# Recognising the polar sheet and loops of a Nocardia DUF6301 protein

A surface rich in charged and amide side chains is already well served by water, and a binder must repay the cost of displacing it. This site on a DUF6301 family protein from Nocardia posed that problem, with arginines, acids and asparagines interspersed with tyrosines across its strands and loops.

Target sequence: MQADIEGAVRIARIARDFEWTWGQDDIERFRLAAGWTLLRRGDYGNTSLSTDLRVNLNQANAYSNRRYIRGSTGRNESLERLSINITDVARDADDALTAALSKSFDQLAEKLTREFGLPSHTESKPGAEIGWVEYDHVVNVMTGSTYLLLEVVNPRRWRERQEFDDED

Starting minibinder, 82 residues: MTNYAVSVQILSEKGHVLFPVHVRIDFDSIEDAIKAGIDEAKLFVKPVAGDGPYTLVVTARSEEESKKVSVSSDGDIEELPL

In silico complex, binder last:
């Protein structure tokens, strides 16, 4: 299992220093700041990007909310979340993988705490999570079954998540 | 039109979540939202599951309704309890 901890810290730092508007242009602006390549713009508000991380699925996915504007042919799009694969994605989990992911999570959490200060929230096993809520962005690290993700979240979306159980 | 939040989990044969997918768009019905979630998630099946069997677990929500389904790699769709 490969984890790109230094790459994850670098991306988190870029996100901290980025001027977020959470509008349509943030995806292009952020990918240029990170040095990433556009892979695909999906039909349903997902934009996939190729990252420079040294992992088997080196992608980031930007998820947008699209609302229909009454009396217009246009749509209003707001960026809600950027989700970055920072470890390999394995097809199966075992105790060795779970332990390796836990170690990588702890390493990343320690480094980000040094950079950003005390986290706004933590969640312990199963599914460890750590996050920093700022005025104009949220940085979050979450544990999946066979991977870790680094997320950058629209604070409006983050508050809605607290009201709805949408991380299931 | 109603704004739906759709969450899709791509599961391995053993039930491990290989990849989460999200859609947040206005749709005319919850069935349209579920279909969009399935279509979007299928873009990631090959990279994460290869040719192996998989299951999609799709949850669609609006302010007024929710629905959860599983979709097997064979195409069988089953409604799940929320």
């Amino acid at each position: 299992m490969q984890a790109d901890i230094e790459g994850a810290v670098r991306i988190a730092r870029i996100a901290r220093d980025f001027e977020w508007t959470w509008g349509q242009d943030d995806i292009e602006r952020f990918r240029l700041a990170a040095g990433w390549t556009l892979l695909r713009r999906g039909d349903y508000g997902n934009t996939s990007l190729s990252t420079d991380l040294r992992v088997n699925l080196n992608q980031a996915n930007a998820y947008s909310n699209r609302r229909y504007i009454r009396g217009s042919t246009g749509r209003n799009e707001s960026l809600e979340r950027l989700s970055i694969n920072i470890t390999d994605v394995a097809r199966d989990a075992d105790d060795a993988l779970t332990a390796a992911l836990s170690k990588s999570f702890d390493q990343l959490a320690e480094k980000l705490t040094r950079e950003f200060g005390l986290p706004s929230h933590t969640e312990s096993k199963p599914g460890a999570e750590i996050g920093w809520v700022e005025y104009d962005h949220v940085v979050n690290v979450m544990t999946g079954s066979t991977y870790l993700l680094l997320e950058v979240v629209n604070p409006r979306r983050w508050r809605e998540r607290q009201e709805f159980d949408d991380e299931d | 039109m109603t704004n739906y939040a759709v969450s899709v989990q791509i599961l391995s044969e053993k039930g491990h979540v290989l990849f989460p997918v999200h859609v947040r768009i206005d749709f005319d019905s919850i069935e349209d939202a579920i279909k969009a979630g399935i279509d979007e998630a299928k873009l990631f099946v090959k990279p994460v599951a290869g040719d192996g069997p998989y299951t999609l677990v799709v949850t669609a929500r609006s302010e007024e309704e929710s629905k959860k389904v599983s979709v097997s790699s064979d195409g069988d769709i089953e409604e799940l309890p929320l």

All structures and binding effects described here were computed, not measured.

In the starting model, the binder's second strand paired its backbone with target R66, while its first helix lay against target R40, Y44 and N46. A script chose the swaps, and each variant was compared with the incumbent, the best design up to that point.

## The first helix and its neighbours

The complex bearing F44N was predicted to be tighter than the starting one. Binder F44 had rested on target N61, whereas the asparagine hydrogen-bonded to target R40 and Q59. An amide, able to donate and accept hydrogen bonds, probably suited this polar patch better than a phenyl ring. The swap was kept.

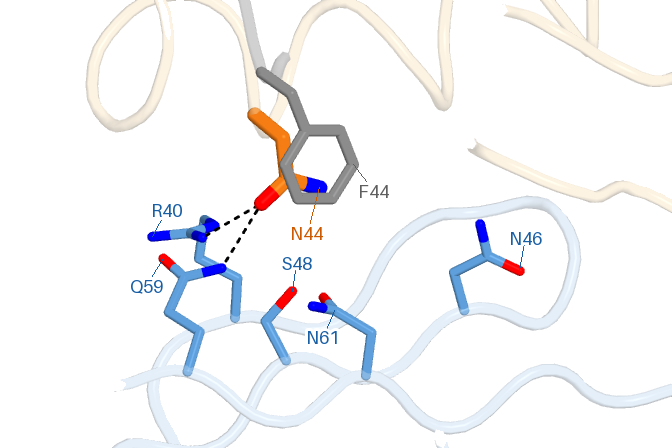
F44N among target R40, Q59 and N61, with the old side chain gray, the new one orange and target residues blue. Only one of the repeated predictions is pictured each time, with dashes for its possible hydrogen bonds; a bond that most other predictions lack is treated as absent in the text.

V21L with P47F yielded a binder expected to grip far less firmly than the incumbent. Both positions had only grazed the target; now the leucine met target Y63 and the phenylalanine target R40. However, binder F19 left target L57, and binder E40 lost its hydrogen bond to the backbone of target G45. The added bulk may have displaced established contacts.

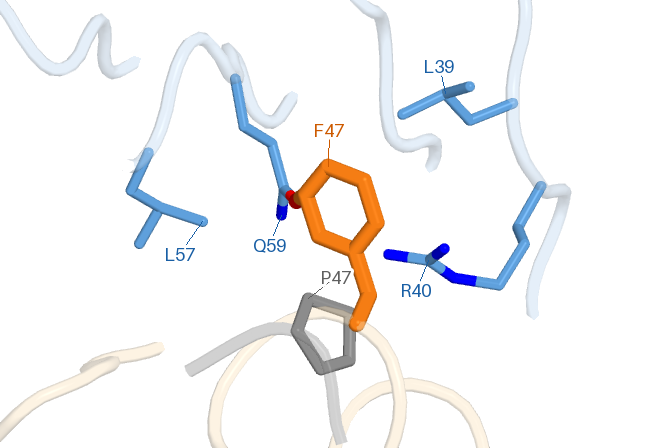
P47F beside target R40, L57 and Q59.

When A36V and E40N were applied, modelled binding weakened sharply. Valine still touched target Y44, as alanine had. Binder E40, however, had hydrogen-bonded along the target backbone from D43 to N46, and the shorter, neutral asparagine scarcely reached N46. That loss was a plausible cause, although the swaps were not separated.

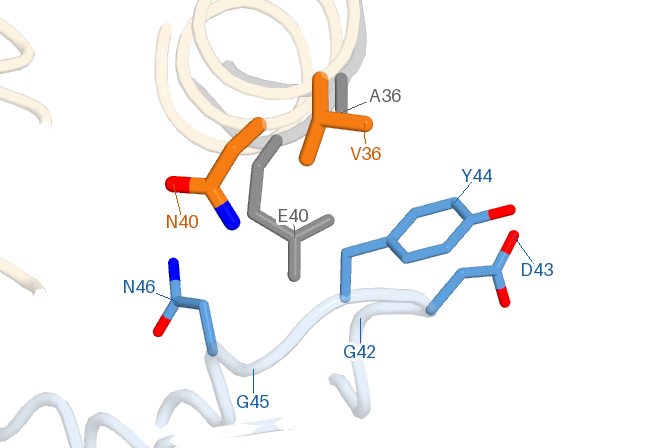
E40N and A36V against the target segment from G42 to N46.

The computed outcome of L43N was negative for binding. A backbone hydrogen bond from binder L43 to target R40 gave way to simple packing, and binder E40 lost contact with target G42 and the backbone of D43. Leucine may have helped seat the helix, since it favors helical structure more than asparagine does.

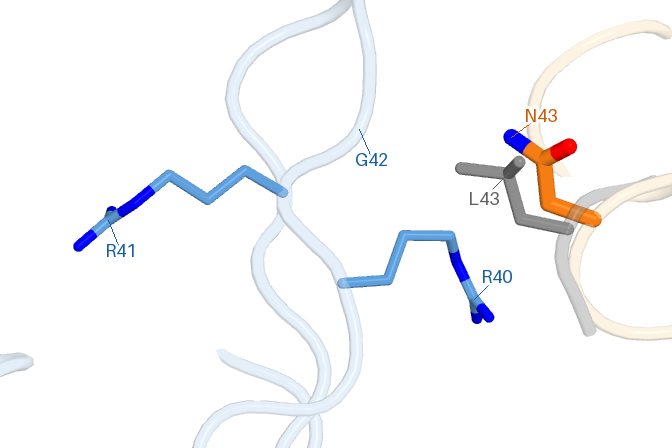
L43N near target R40, R41 and G42.

## The strands and adjoining helix positions

N3F with H22Y gave a predicted tighter binder than the incumbent. Binder F3 retained the contact with target R67 and also packed against target N65, while binder Y22 lay against target Y63 and R81, as histidine had. Larger aromatic faces may have covered these side chains better, but neither swap could be credited alone. Both were carried forward.

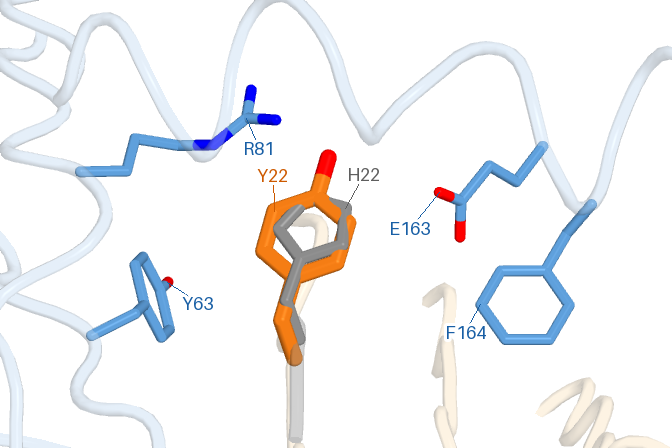
H22Y beside target Y63 and R81.

The complex bearing F19M and I25V was modelled as tighter than the incumbent's. Binder M19 kept the contact with target N61 but gave up L57, and binder V25 touched target Y44 and R66 just as isoleucine had. Nearby, binder R24 gained a salt bridge with target E80. Slimmer side chains perhaps let the strand settle more favorably, and the pair joined the incumbent.

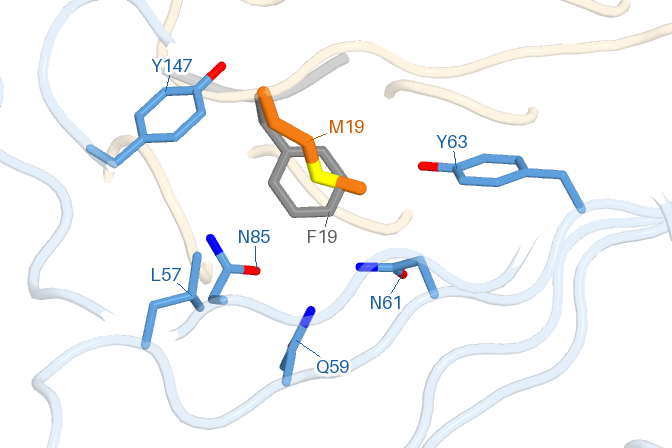
F19M among target L57, N61, Y63 and Y147.

R24H with L43R yielded a binder predicted to hold the target less firmly. Histidine preserved the backbone pairing with target R66 and hydrogen-bonded to target E80, but arginine's salt bridges to target E80 and E160 disappeared. Binder R43 formed a salt bridge with target D43, where leucine had made little contact. That gain apparently did not cover the combined losses.

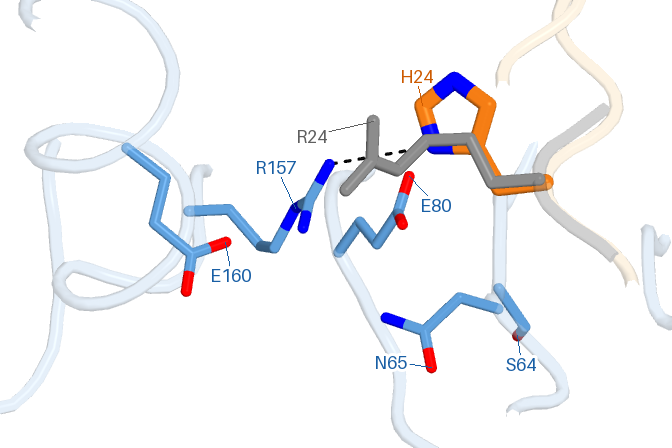
R24H with target N65, E80, R157 and E160.

When Y22P and V48A were applied, predicted binding stayed about the same. Proline kept target Y63, lost target R81 and gained a backbone hydrogen bond to target N46. Alanine largely withdrew from target L57 and lost valine's backbone hydrogen bond to target R91, while binder E13 formed a salt bridge with that arginine. Gains and losses may have cancelled, and the incumbent stayed.

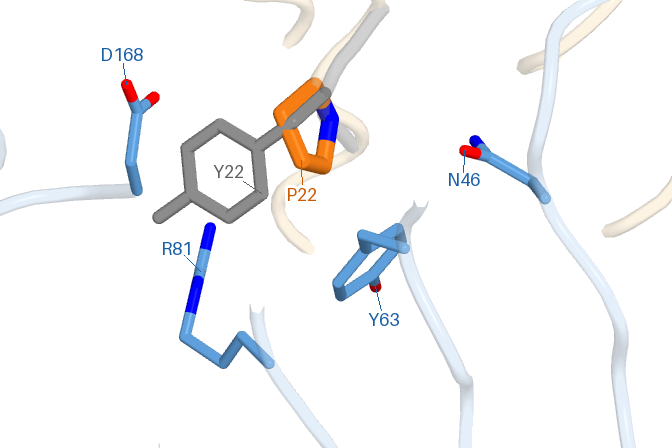
Y22P near target N46, Y63 and R81.

## The helix against the target's Y44 loop

For A36M, the computed effect on binding was unfavorable. Alanine and methionine both lay against target Y44, and nothing changed elsewhere, so the contacts did not explain the result. A preference for a small side chain here would fit both this variant and the earlier one containing A36V.

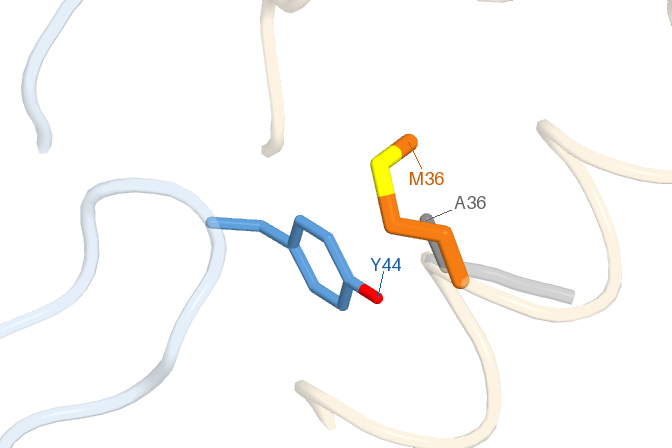
A36M beside target Y44.

S12N together with E40Y produced a binder expected to be far looser than the incumbent. Binder S12 had hydrogen-bonded to the backbone of target R91, and binder E40 to that of target D43, Y44 and N46. The variant could not be placed reliably on the target, leaving its new contacts unknown.

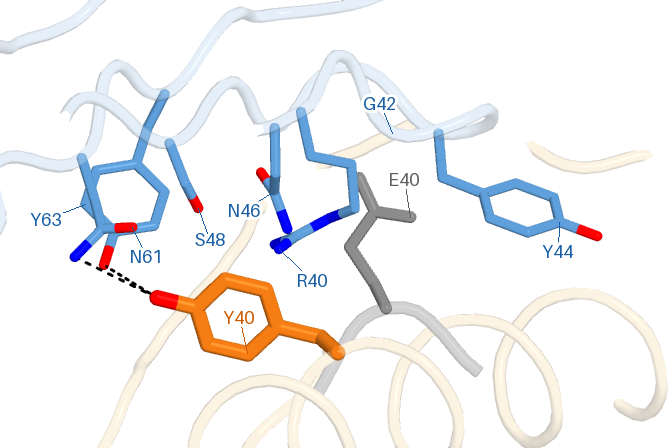
E40Y with target G42, Y44, N46 and Y63.

The complex bearing E40W alone was predicted to be far looser than the incumbent's. Again no trustworthy binding arrangement emerged, but this time a single swap was responsible. A bulky indole probably could neither fit the loop nor replace a carboxylate as an acceptor for backbone NH groups.

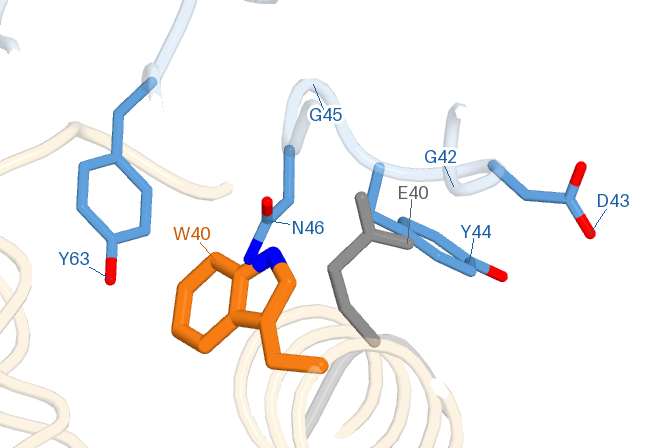
E40W with target G42 through N46 and Y63.

## Around the target's R91 and R66

V48E with A49Q yielded a binder modelled to grip much less firmly. Binder V48 had leaned on target L57, and the backbone at both positions had hydrogen-bonded to target R91. Instead, glutamate met target N56 and glutamine target V89, while binder S12 lost its bond to the R91 backbone. Since the V48A variant had tolerated losing valine's contacts, the longer polar replacements may themselves have shifted the binder.

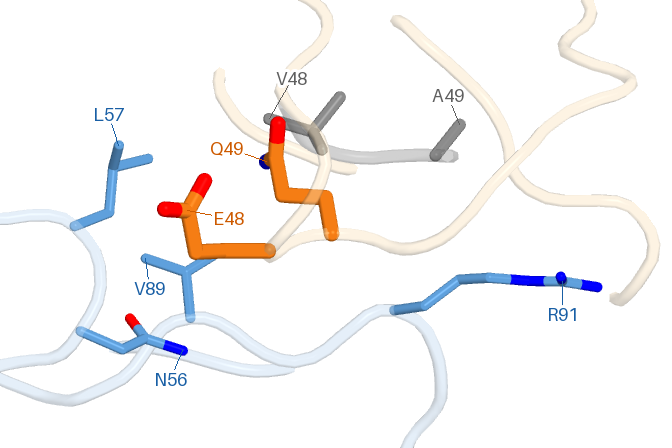
V48E and A49Q near target N56, L57, V89 and R91, with the old binder laid onto the new pose.

When M19H and A49D were introduced, predicted binding fell steeply. Histidine lost methionine's packing against target N61, and aspartate only brushed target R91, without alanine's backbone hydrogen bond. An acid placed near an arginine thus produced no salt bridge, and either swap could have caused the decline.

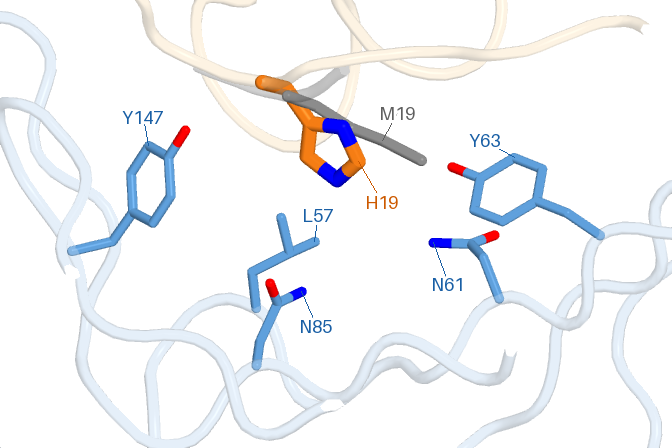
M19H among target L57, N61, N85 and Y147.

The computed result for V25D with R61H was strongly negative. Binder V25 had touched target Y44 and R66, but aspartate retained only R66. Binder position 61 hardly reached the target before or after, so the likelier cause was a charge placed where nonpolar surface had covered the tyrosine.

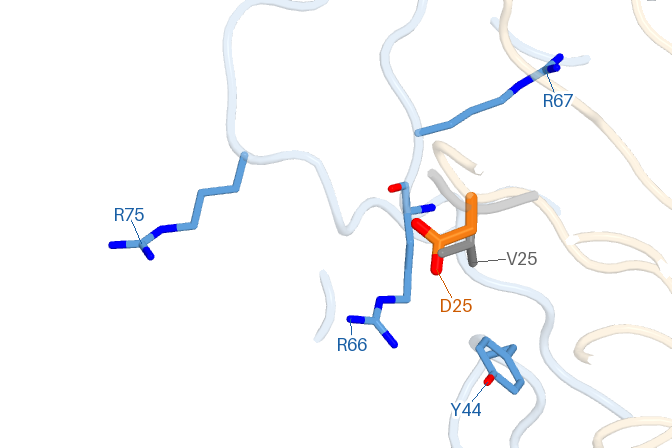
V25D beside target Y44, R66, R67 and R75.

## The backbone of the Y44 loop

With E40M, the resulting binder was predicted to be far looser than the incumbent. Methionine still packed against target Y44 and N46, but glutamate's hydrogen bonds to the target backbone were gone. Because the side chains are similar in length, this suggested that filling the space was insufficient and that the carboxylate mattered.

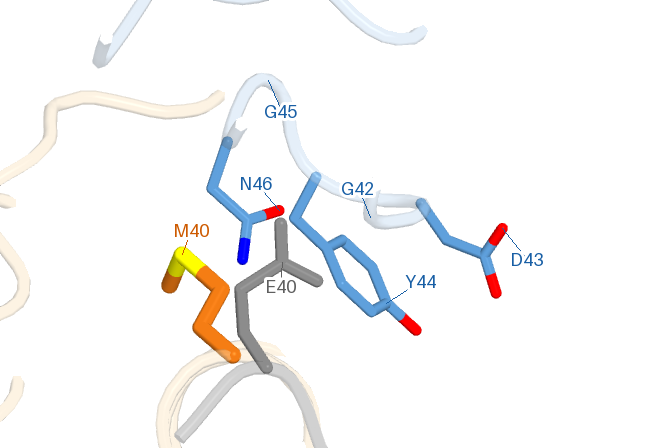
E40M against target G42, D43, Y44, G45 and N46.

The complex bearing E40D and L43Q was expected to be looser than the incumbent's. Aspartate touched target Y44 and hydrogen-bonded to target N46, but no longer engaged the loop backbone. Glutamine gained packing and a backbone hydrogen bond with target R40. The penalty was milder than in other variants at binder position 40, hinting that retaining the charge helped, though the accompanying swap clouded the comparison.

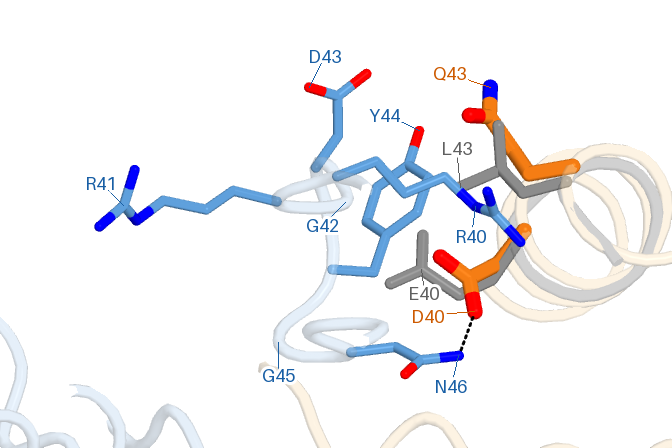
E40D and L43Q along the target segment from R40 to N46.

## The assembled interface

The best design combined F44N, N3F, H22Y, F19M and I25V. It was predicted to bind far better than the start, and its interface was modelled with confidence.

Final sequence: MTFYAVSVQILSEKGHVLMPVYVRVDFDSIEDAIKAGIDEAKLNVKPVAGDGPYTLVVTARSEEESKKVSVSSDGDIEELPL

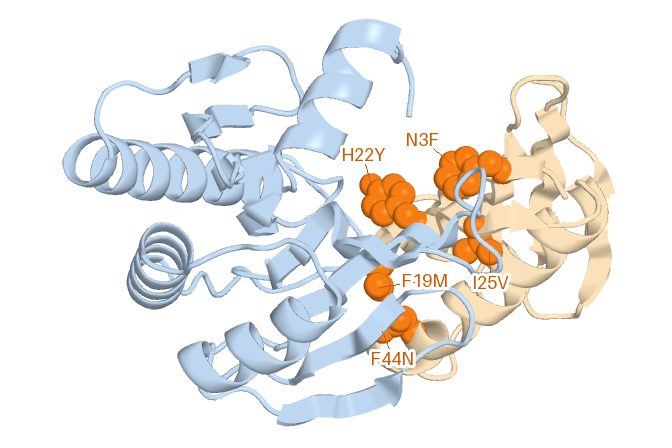
The whole final complex, with the target pale blue, the binder pale orange and the side chains that differ from the start as orange spheres.

The predictions most clearly favored glutamate at binder position 40, with the reach and acceptors to engage the target's Y44 loop backbone. Nearby on the helix, they favored asparagine at 44 for target R40 and Q59, leucine at 43 and a small residue at 36.

Evidence from paired swaps was less direct. It supported a binder strand paired with target R66, carrying arginine at 24 for target E80 and E160, a compact hydrophobic residue at 25 and methionine at 19. Aromatics at binder positions 3 and 22 were favored together, although a variant with proline at 22 was tolerated. The predictions argued against replacing binder E40, adding bulk at 21 and 47 together, and putting charged or long polar side chains at 25, 48 or 49.